Student: The target is the IPExxxVDY family protein from Sphingobacterium.
Target sequence: MNNYKIFCLDNSELAQYEAYSKGYRSDIYVLLNGEYYHLYFYNIIRLRQDFDCEFKDYGYFSVEPNLILVKEVKLDFIEKTVQMLISDSYFDRIRPVQIPSHHVEQLQDLI
Starting binder sequence: RRRRRRRRARDRDDLREYLRELEDQLDATKTAIRMLKDILEEDEDDEEAIEMLEELKANYKIIKRQYHAGKDILRNS

Modelled complex:
Amino acid sequence: MNNYKIFCLDNSELAQYEAYSKGYRSDIYVLLNGEYYHLYFYNIIRLRQDFDCEFKDYGYFSVEPNLILVKEVKLDFIEKTVQMLISDSYFDRIRPVQIPSHHVEQLQDLI
Amino acid sequence: RRRRRRRRARDRDDLREYLRELEDQLDATKTAIRMLKDILEEDEDDEEAIEMLEELKANYKIIKRQYHAGKDILRNS
Repeated sequence: MNNYKIFCLDNSELAQYEAYSKGYRSDIYVLLNGEYYHLYFYNIIRLRQDFDCEFKDYGYFSVEPNLILVKEVKLDFIEKTVQMLISDSYFDRIRPVQIPSHHVEQLQDLI
Repeated sequence: RRRRRRRRARDRDDLREYLRELEDQLDATKTAIRMLKDILEEDEDDEEAIEMLEELKANYKIIKRQYHAGKDILRNS
């Protein structure tokens, strides 16, 4: 049974535009089976920028398990991708996070 | 002597933890490569995706070499 909800910390039009423009969003949380999972969304251009920077500095790039690559960092792509990740049992392979209770109150439904 | 044994046991435990971290990074890199290949199936001419795919493959090889080197150290200790 896959009862889930997707949350964010800022669902304003400005935050959506900034995420799309920057190609990066780190305030997405998935509630699945009573556990919260924190996801980091990247488009390809932004991932490459961060990769090149770290690779130059350290000789490799540390890919976090919760790094999610999408074509565009937009709400509909995020929703579709989370649904696909659930169907692929992706969340069985990453660790849930603990969110302080005051941050839980700040979470907004992504819809 | 006793301190040396405790230090040696801790060093092996540290190496095992490092190897688990490398395994997690290898798995995460493979997942990112798969996501990128899925994007390329819908847009085969995305030059940024093609270049990023080659970079992720190179990164995977680097991490895999580190993993095998660490496994060899553990096996010989």

Tutor: Every structure here is a computer model, and every verdict on binding is inferred from such models; nothing has been measured.

Student: The first variant is D46Y/M52W. In the binder, D46 sits in the loop between the helices and forms a salt bridge with the target's K71. M52, on helix 2, touches the target's I44, L47, R48 and F51. What happens?

Tutor: It scores far below the starting design, which remains the current lead. The model settles on no reliable pose, so there are no new contacts to read. Bulky tryptophan may not fit where flexible methionine did, but D46Y also removes a charge, and the two effects can't be separated.

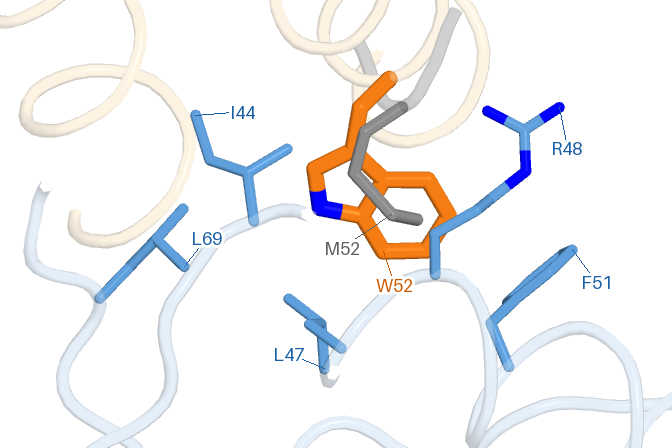
Binder substitution M52W beside target residues I44, L47, R48, F51 and L69, with the old side chain gray, the new one orange and the target blue. Only one of the repeated predictions is pictured each time, with dashes for its possible hydrogen bonds; a bond that most other predictions lack is treated as absent in the text.

Student: Next is T29P/M35Y, both on helix 1. T29 only grazes the target's V63, while M35 rests against I68 and L69.

Tutor: This variant also scores far below the current lead, so neither substitution is kept. Again no pose can be trusted. Proline fits poorly inside a helix, which is a likely problem, though the tyrosine could contribute too.

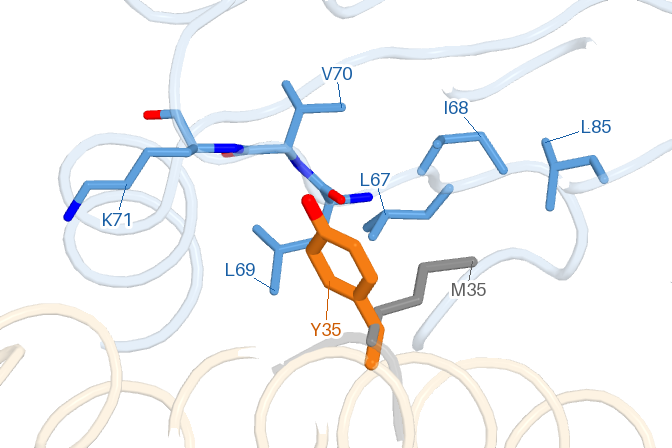
Binder substitution M35Y, laid onto the earlier design's pose, near target residues L67, I68, L69, V70, K71 and L85.

Student: What about Q25N/A32L? On helix 1, Q25 lies loosely near the target's Y60, S62 and V63, and A32 just reaches L69.

Tutor: It scores above the starting design and becomes the current lead. N25 now touches S62, and its side chain hydrogen-bonds to the backbone of V63. L32 reaches L47, V63, L67 and L69, while E48 loses I45. A larger nonpolar side chain plausibly suits that greasy patch, but the pair shares the credit.

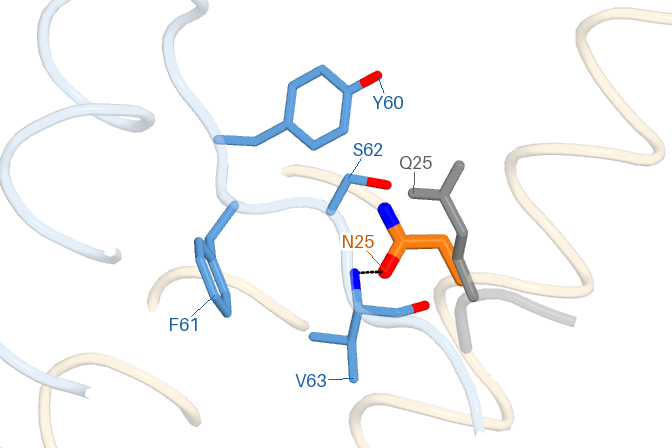
Binder substitution Q25N near target residues Y60, F61, S62 and V63.

Student: Then R2P/T31W. R2, near the start of helix 1, has no steady contact with the target; T31, further along, touches Y90.

Tutor: The variant scores above the current lead and replaces it. P2 still touches nothing steadily. W31 keeps Y90 and adds R93, perhaps because its broad aromatic ring offers more surface. Elsewhere, the binder's R6 gains Y58 and its D27 gains a salt bridge with R93. Which substitution matters more is unresolved.

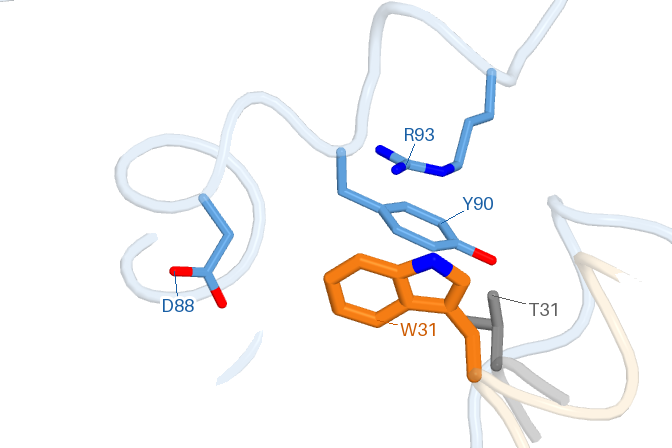
Binder substitution T31W near target residues D88, Y90 and R93.

Student: Now R6M/L56R. R6 on helix 1 touches the target's Y58, and L56 on helix 2 packs against F51.

Tutor: That one lands far below the current lead, which stands. With no dependable pose, the new contacts are unknown. A charged arginine is probably a poor replacement for leucine against F51, but the change at position 6 may also play a part.

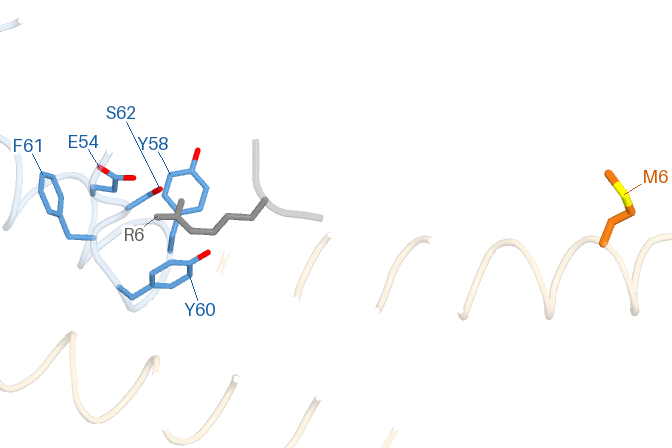
Binder substitution R6M, laid onto the earlier design's pose, near target residues E54, Y58, Y60, F61 and S62.

Student: Position 6 comes up again in R6L/I39D. R6 still has Y58 to lose, and I39, near the end of helix 1, touches the target's I44, L69 and V70.

Tutor: The score is far below the current lead, and both substitutions are dropped. The pose is unreliable once more. Aspartate puts a negative charge among three nonpolar residues, a likely penalty. Still, R6 is altered in both this variant and the previous one, so its share stays open.

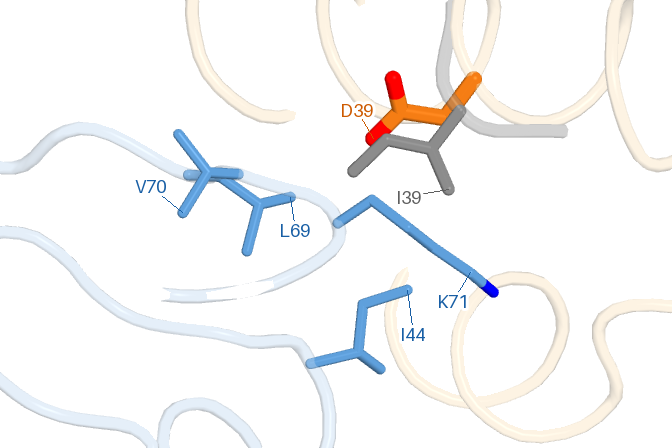
Binder substitution I39D, laid onto the earlier design's pose, near target residues I44, L69, V70 and K71.

Student: How does M52R/E55I do? Both are on helix 2. M52 covers the target's I44, L47, R48 and F51; E55 touches F51 and makes a salt bridge with R48.

Tutor: It scores far below the current lead, so nothing is carried forward. No credible pose emerges. One plausible reason is charge: the variant adds an arginine near the target's own R48 while removing the glutamate that paired with it.

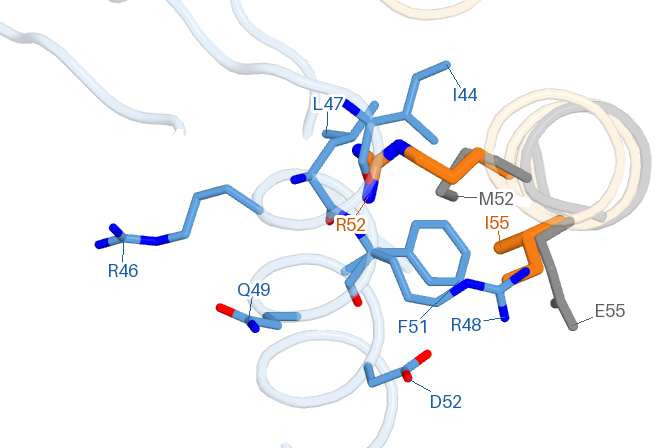
Binder substitutions M52R and E55I, laid onto the earlier design's pose, near target residues I44, R46, L47, R48, Q49, F51 and D52.

Student: Next, I39M/E55L. I39 touches I44, L69 and V70, and E55 has the F51 contact and the R48 salt bridge you just described.

Tutor: This variant scores above the current lead and takes its place. M39 touches I44, L69 and K71. L55 gives up the salt bridge but still packs against R48 and F51. D24 gains a salt bridge with R95, N25 reaches V63 and W31 reaches D88; in exchange, R6 loses Y58, D27 loses R93 and M35 loses I68. Nonpolar leucine probably suits F51, though M39 arrives with it.

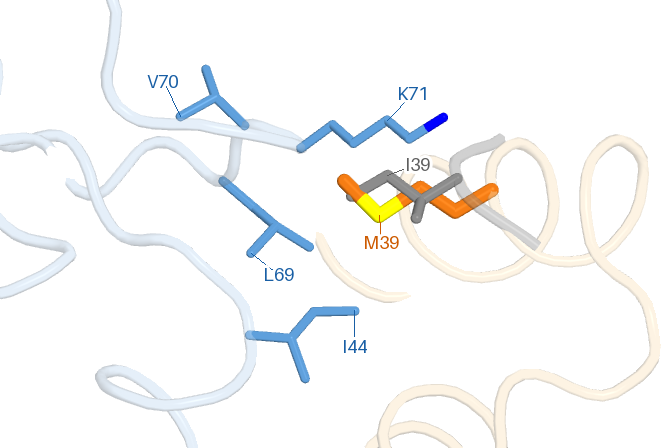
Binder substitution I39M near target residues I44, L69, V70 and K71.

Student: Suppose L32 goes back to alanine, in L32A/N59Q. L32 packs against V63, L67 and L69. N59, on helix 2, touches F51 and F61, and its side chain hydrogen-bonds to the backbone of F61.

Tutor: The result is far below the current lead, which is unchanged. The model gives no pose worth reading. Alanine offers less nonpolar surface and glutamine is longer than asparagine; either could hurt, and this pairing can't say which.

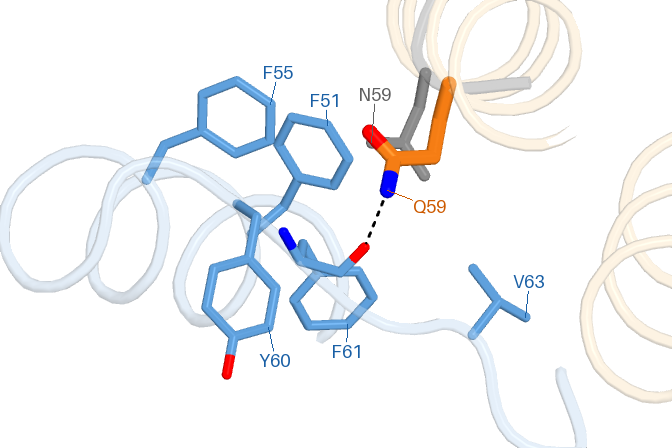
Binder substitution N59Q near target residues F51, F55, Y60, F61 and V63.

Student: N59Q returns with a different partner in L55I/N59Q. L55 touches R48 and F51; N59 has the same contacts as before.

Tutor: It too scores far below the current lead, so both are discarded. This time some contacts can be read. I55 keeps F51 but loses R48. Q59 keeps the hydrogen bond to F61's backbone but no longer packs against F51 or F61. M52 gains I44, while N25 loses S62 and V63, and M39 loses K71. The longer glutamine may sit less snugly, but L55I could share the blame.

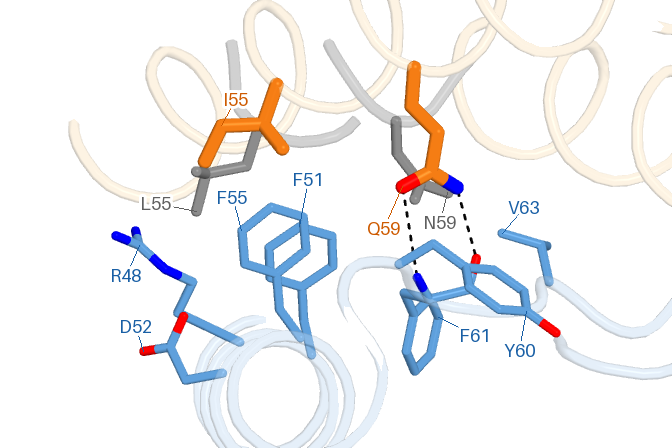
Binder substitutions N59Q and L55I near target residues R48, F51, D52, F55, Y60, F61 and V63.

Student: What does lysine do at that position? The variant is E42L/L55K. E42, at the end of helix 1, has no steady contact, and L55 touches R48 and F51.

Tutor: It scores about level with the current lead, which is kept. L42 still touches nothing steadily. K55 stays on F51 and forms a salt bridge with the target's D52, as opposite charges can. R1 gains a salt bridge with E54, contact with F61 and a side-chain hydrogen bond to S62's backbone, but M39 loses K71 and E51 loses its salt bridge with R48.

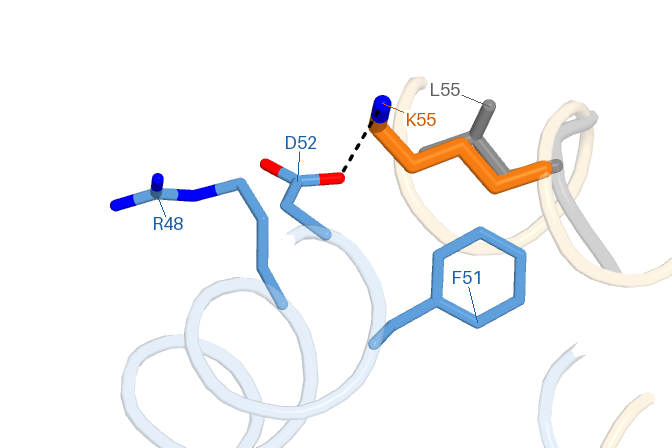
Binder substitution L55K near target residues R48, F51 and D52.

Student: L56M/Q66K is next, on helix 2. L56 packs against F51, and Q66 lies only loosely near Y60.

Tutor: The variant scores above the current lead and becomes the new one. M56 still packs against F51, and K66 now makes firmer contact with Y60. M35 regains I68 and M52 gains I44, while L36 and M39 both lose I44 and M39 loses K71. With contacts both won and lost, the contacts only partly explain the gain, and neither substitution can claim it alone.

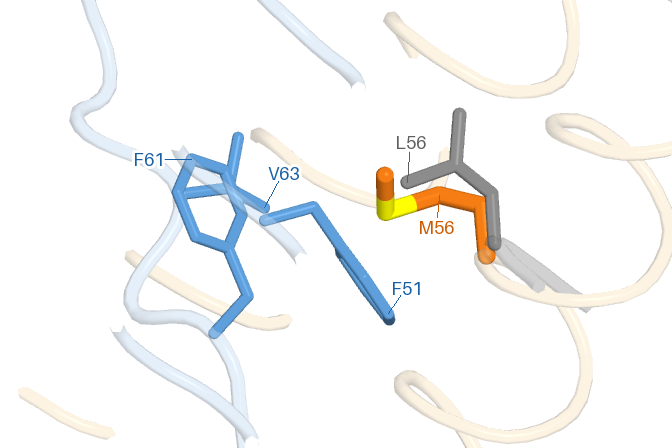
Binder substitution L56M near target residues F51, F61 and V63.

Student: And L36F/E51V? L36 on helix 1 touches L69; E51 on helix 2 has a salt bridge with R48.

Tutor: There is little to separate it from the current lead, which stays. F36 touches both I44 and L69, whereas V51 merely brushes R48. W31 loses L85, and L32 loses L47 and L67. The extra reach of phenylalanine may be offset by those losses.

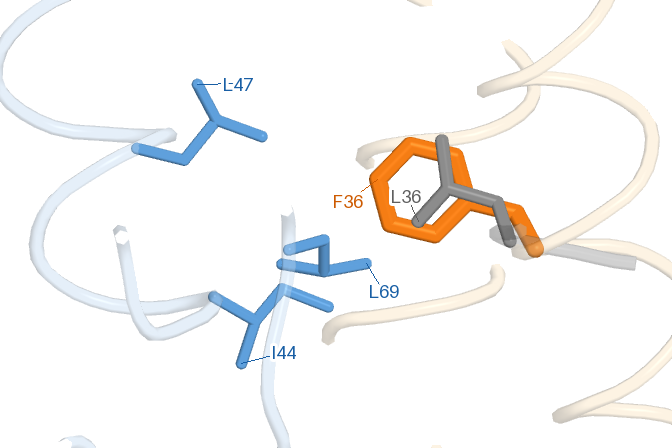
Binder substitution L36F near target residues I44, L47 and L69.

Student: W31A/L32A trims two neighbors on helix 1. W31 touches L85, Y90 and R93, and L32 touches L47, V63, L67 and L69.

Tutor: The score is again about the same as the current lead's, so the larger side chains remain. A31 has no steady contact and A32 only skims V63 and L69. L36 and M39 gain I44 and M56 gains L47, but N25 loses its hydrogen bond to S62, M39 loses L69 and E48 loses I44. Losing so much surface without a clear drop is something the contacts don't really explain.

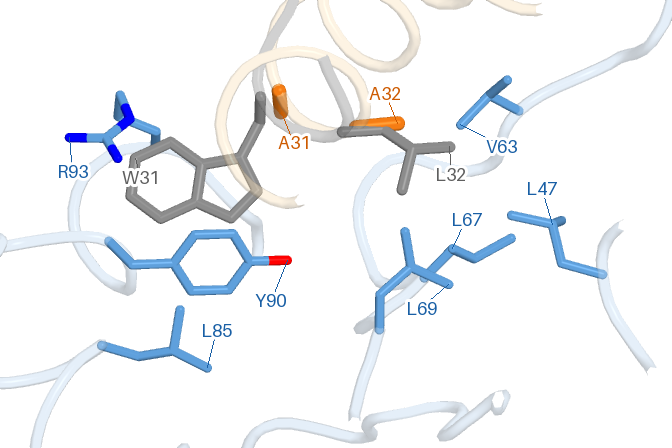
Binder substitutions L32A and W31A near target residues L47, V63, L67, L69, L85, Y90 and R93.

Student: Now A28N/T29V, also on helix 1. A28 packs against V63, and T29 just grazes it.

Tutor: No clear change: it matches the current lead and isn't adopted. N28 touches V63, E64 and P65, and its side chain hydrogen-bonds to V63's backbone. V29 packs against V63. M39 gains K71, but D24 loses its salt bridge with R95, which may cancel some of the benefit.

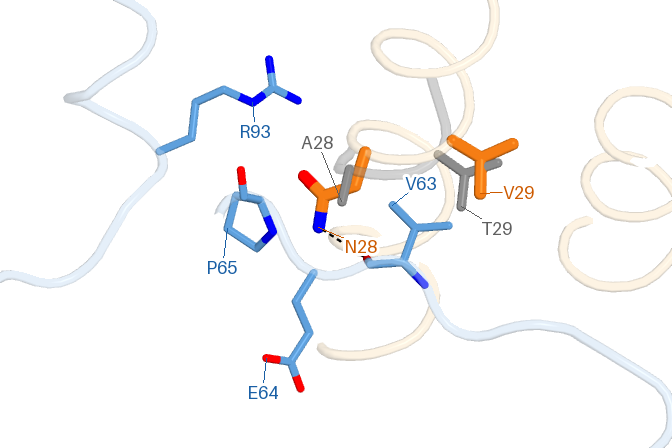
Binder substitutions A28N and T29V near target residues V63, E64, P65 and R93.

Student: E51V/L55K combines two changes seen separately. E51 pairs with R48, and L55 touches R48 and F51.

Tutor: Together they score on a par with the current lead, which holds its place. V51 packs against R48. K55 keeps F51 and pairs with D52, but its positive charge also sits close to R48. E48 picks up a salt bridge with R48, perhaps making up for the one E51 gave. W31 loses R93, L32 loses L67 and M35 loses I68.

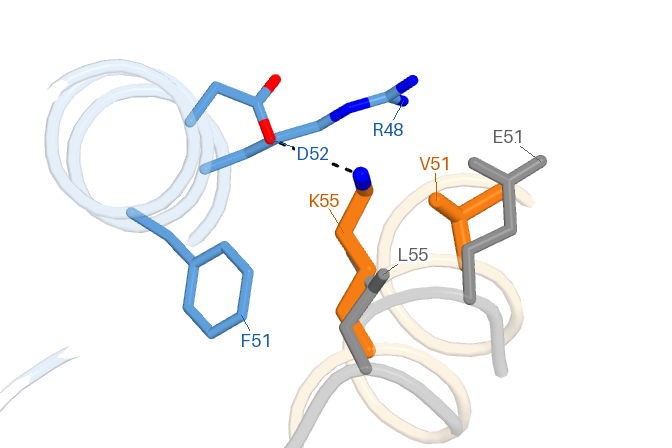
Binder substitutions L55K and E51V near target residues R48, F51 and D52.

Student: In A28V/M35V, A28 touches V63, and M35 touches I68 and L69.

Tutor: This one is also about even with the current lead, so it isn't carried forward. V28 reaches V63, E64 and P65, but V35 is only loosely near L69, as a shorter side chain might be. R1 gains a hydrogen bond to Y42, R6 gains E54 and W31 gains M84; D24 loses R95, W31 loses R93 and L32 loses L47.

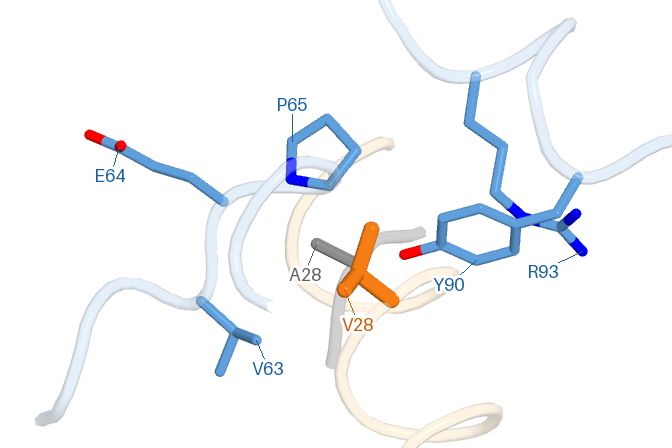
Binder substitution A28V near target residues V63, E64, P65, Y90 and R93.

Student: What of D24V/W31T? On helix 1, D24 forms a salt bridge with R95, and W31 touches L85, Y90 and R93.

Tutor: It scores level with the current lead, leaving it in place. V24 touches P65 instead of pairing with R95, and T31 keeps only Y90. The smaller, less charged contacts look weaker on paper, yet the predicted outcome doesn't reflect that.

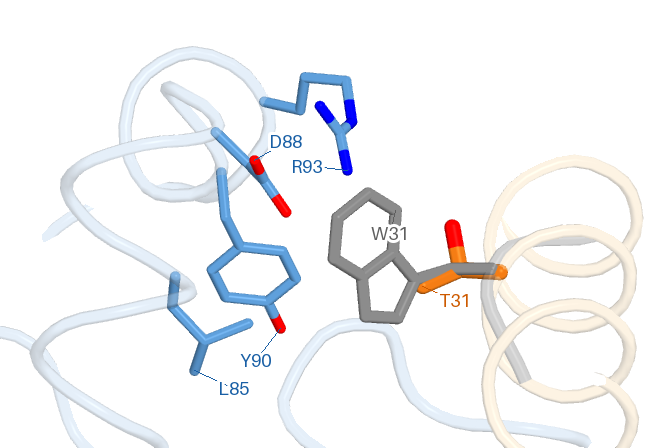
Binder substitution W31T near target residues L85, D88, Y90 and R93.

Student: So which design comes out on top?

Tutor: The one carrying Q25N, A32L, R2P, T31W, I39M, E55L, L56M and Q66K, which scores far above the starting design.
Best binder sequence: RPRRRRRRARDRDDLREYLRELEDNLDATKWLIRMLKDMLEEDEDDEEAIEMLELMKANYKIIKRKYHAGKDILRNS

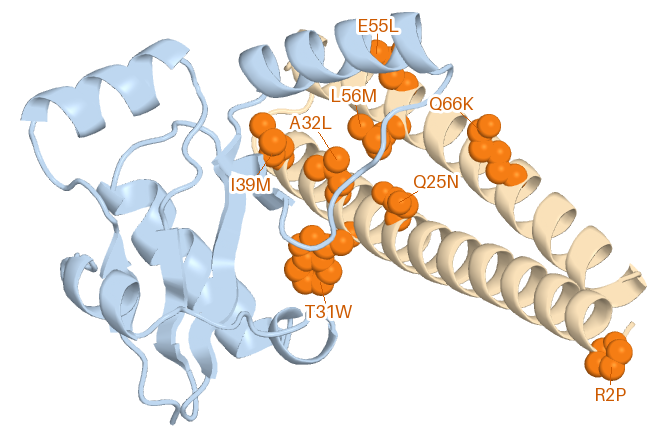
The whole complex, with the target pale blue, the binder pale orange and the side chains that differ from the start shown as orange spheres.

Student: What does this target want from a binder?

Tutor: The predictions favor a nonpolar core on both helices, facing the target's I44, L47, F51 and L69. Binder positions 39, 52 and 56 do best with flexible, nonpolar methionine. Charged replacements there, and tryptophan at 52, all score far below, though always alongside another substitution. Position 55 favors leucine and tolerates lysine, which can pair with D52; isoleucine appears only in variants that score far below.

At position 59, keep asparagine, which packs against F51 and F61 and bonds to F61's backbone. Glutamine fails with two different partners, the strongest hint against it, though not proof. At 25, asparagine suits the S62 and V63 loop, and lysine at 66 can rest on Y60; both arrive in improved pairs.

Other positions are more forgiving. Valine or asparagine at 28, valine at 35 or 51, and phenylalanine at 36 all leave the score about level. So does shrinking W31, even with L32A, so their large side chains are reasonable but not proven essential. Acidic residues at 24 and 51 can pair with R95 and R48, yet valine is tolerated at both.

Avoid proline within helix 1 at 29, and be wary of tyrosine at 35; they are tested only together. Treat nonpolar replacements of R6 as unresolved, since both come with a charge placed in the nonpolar core.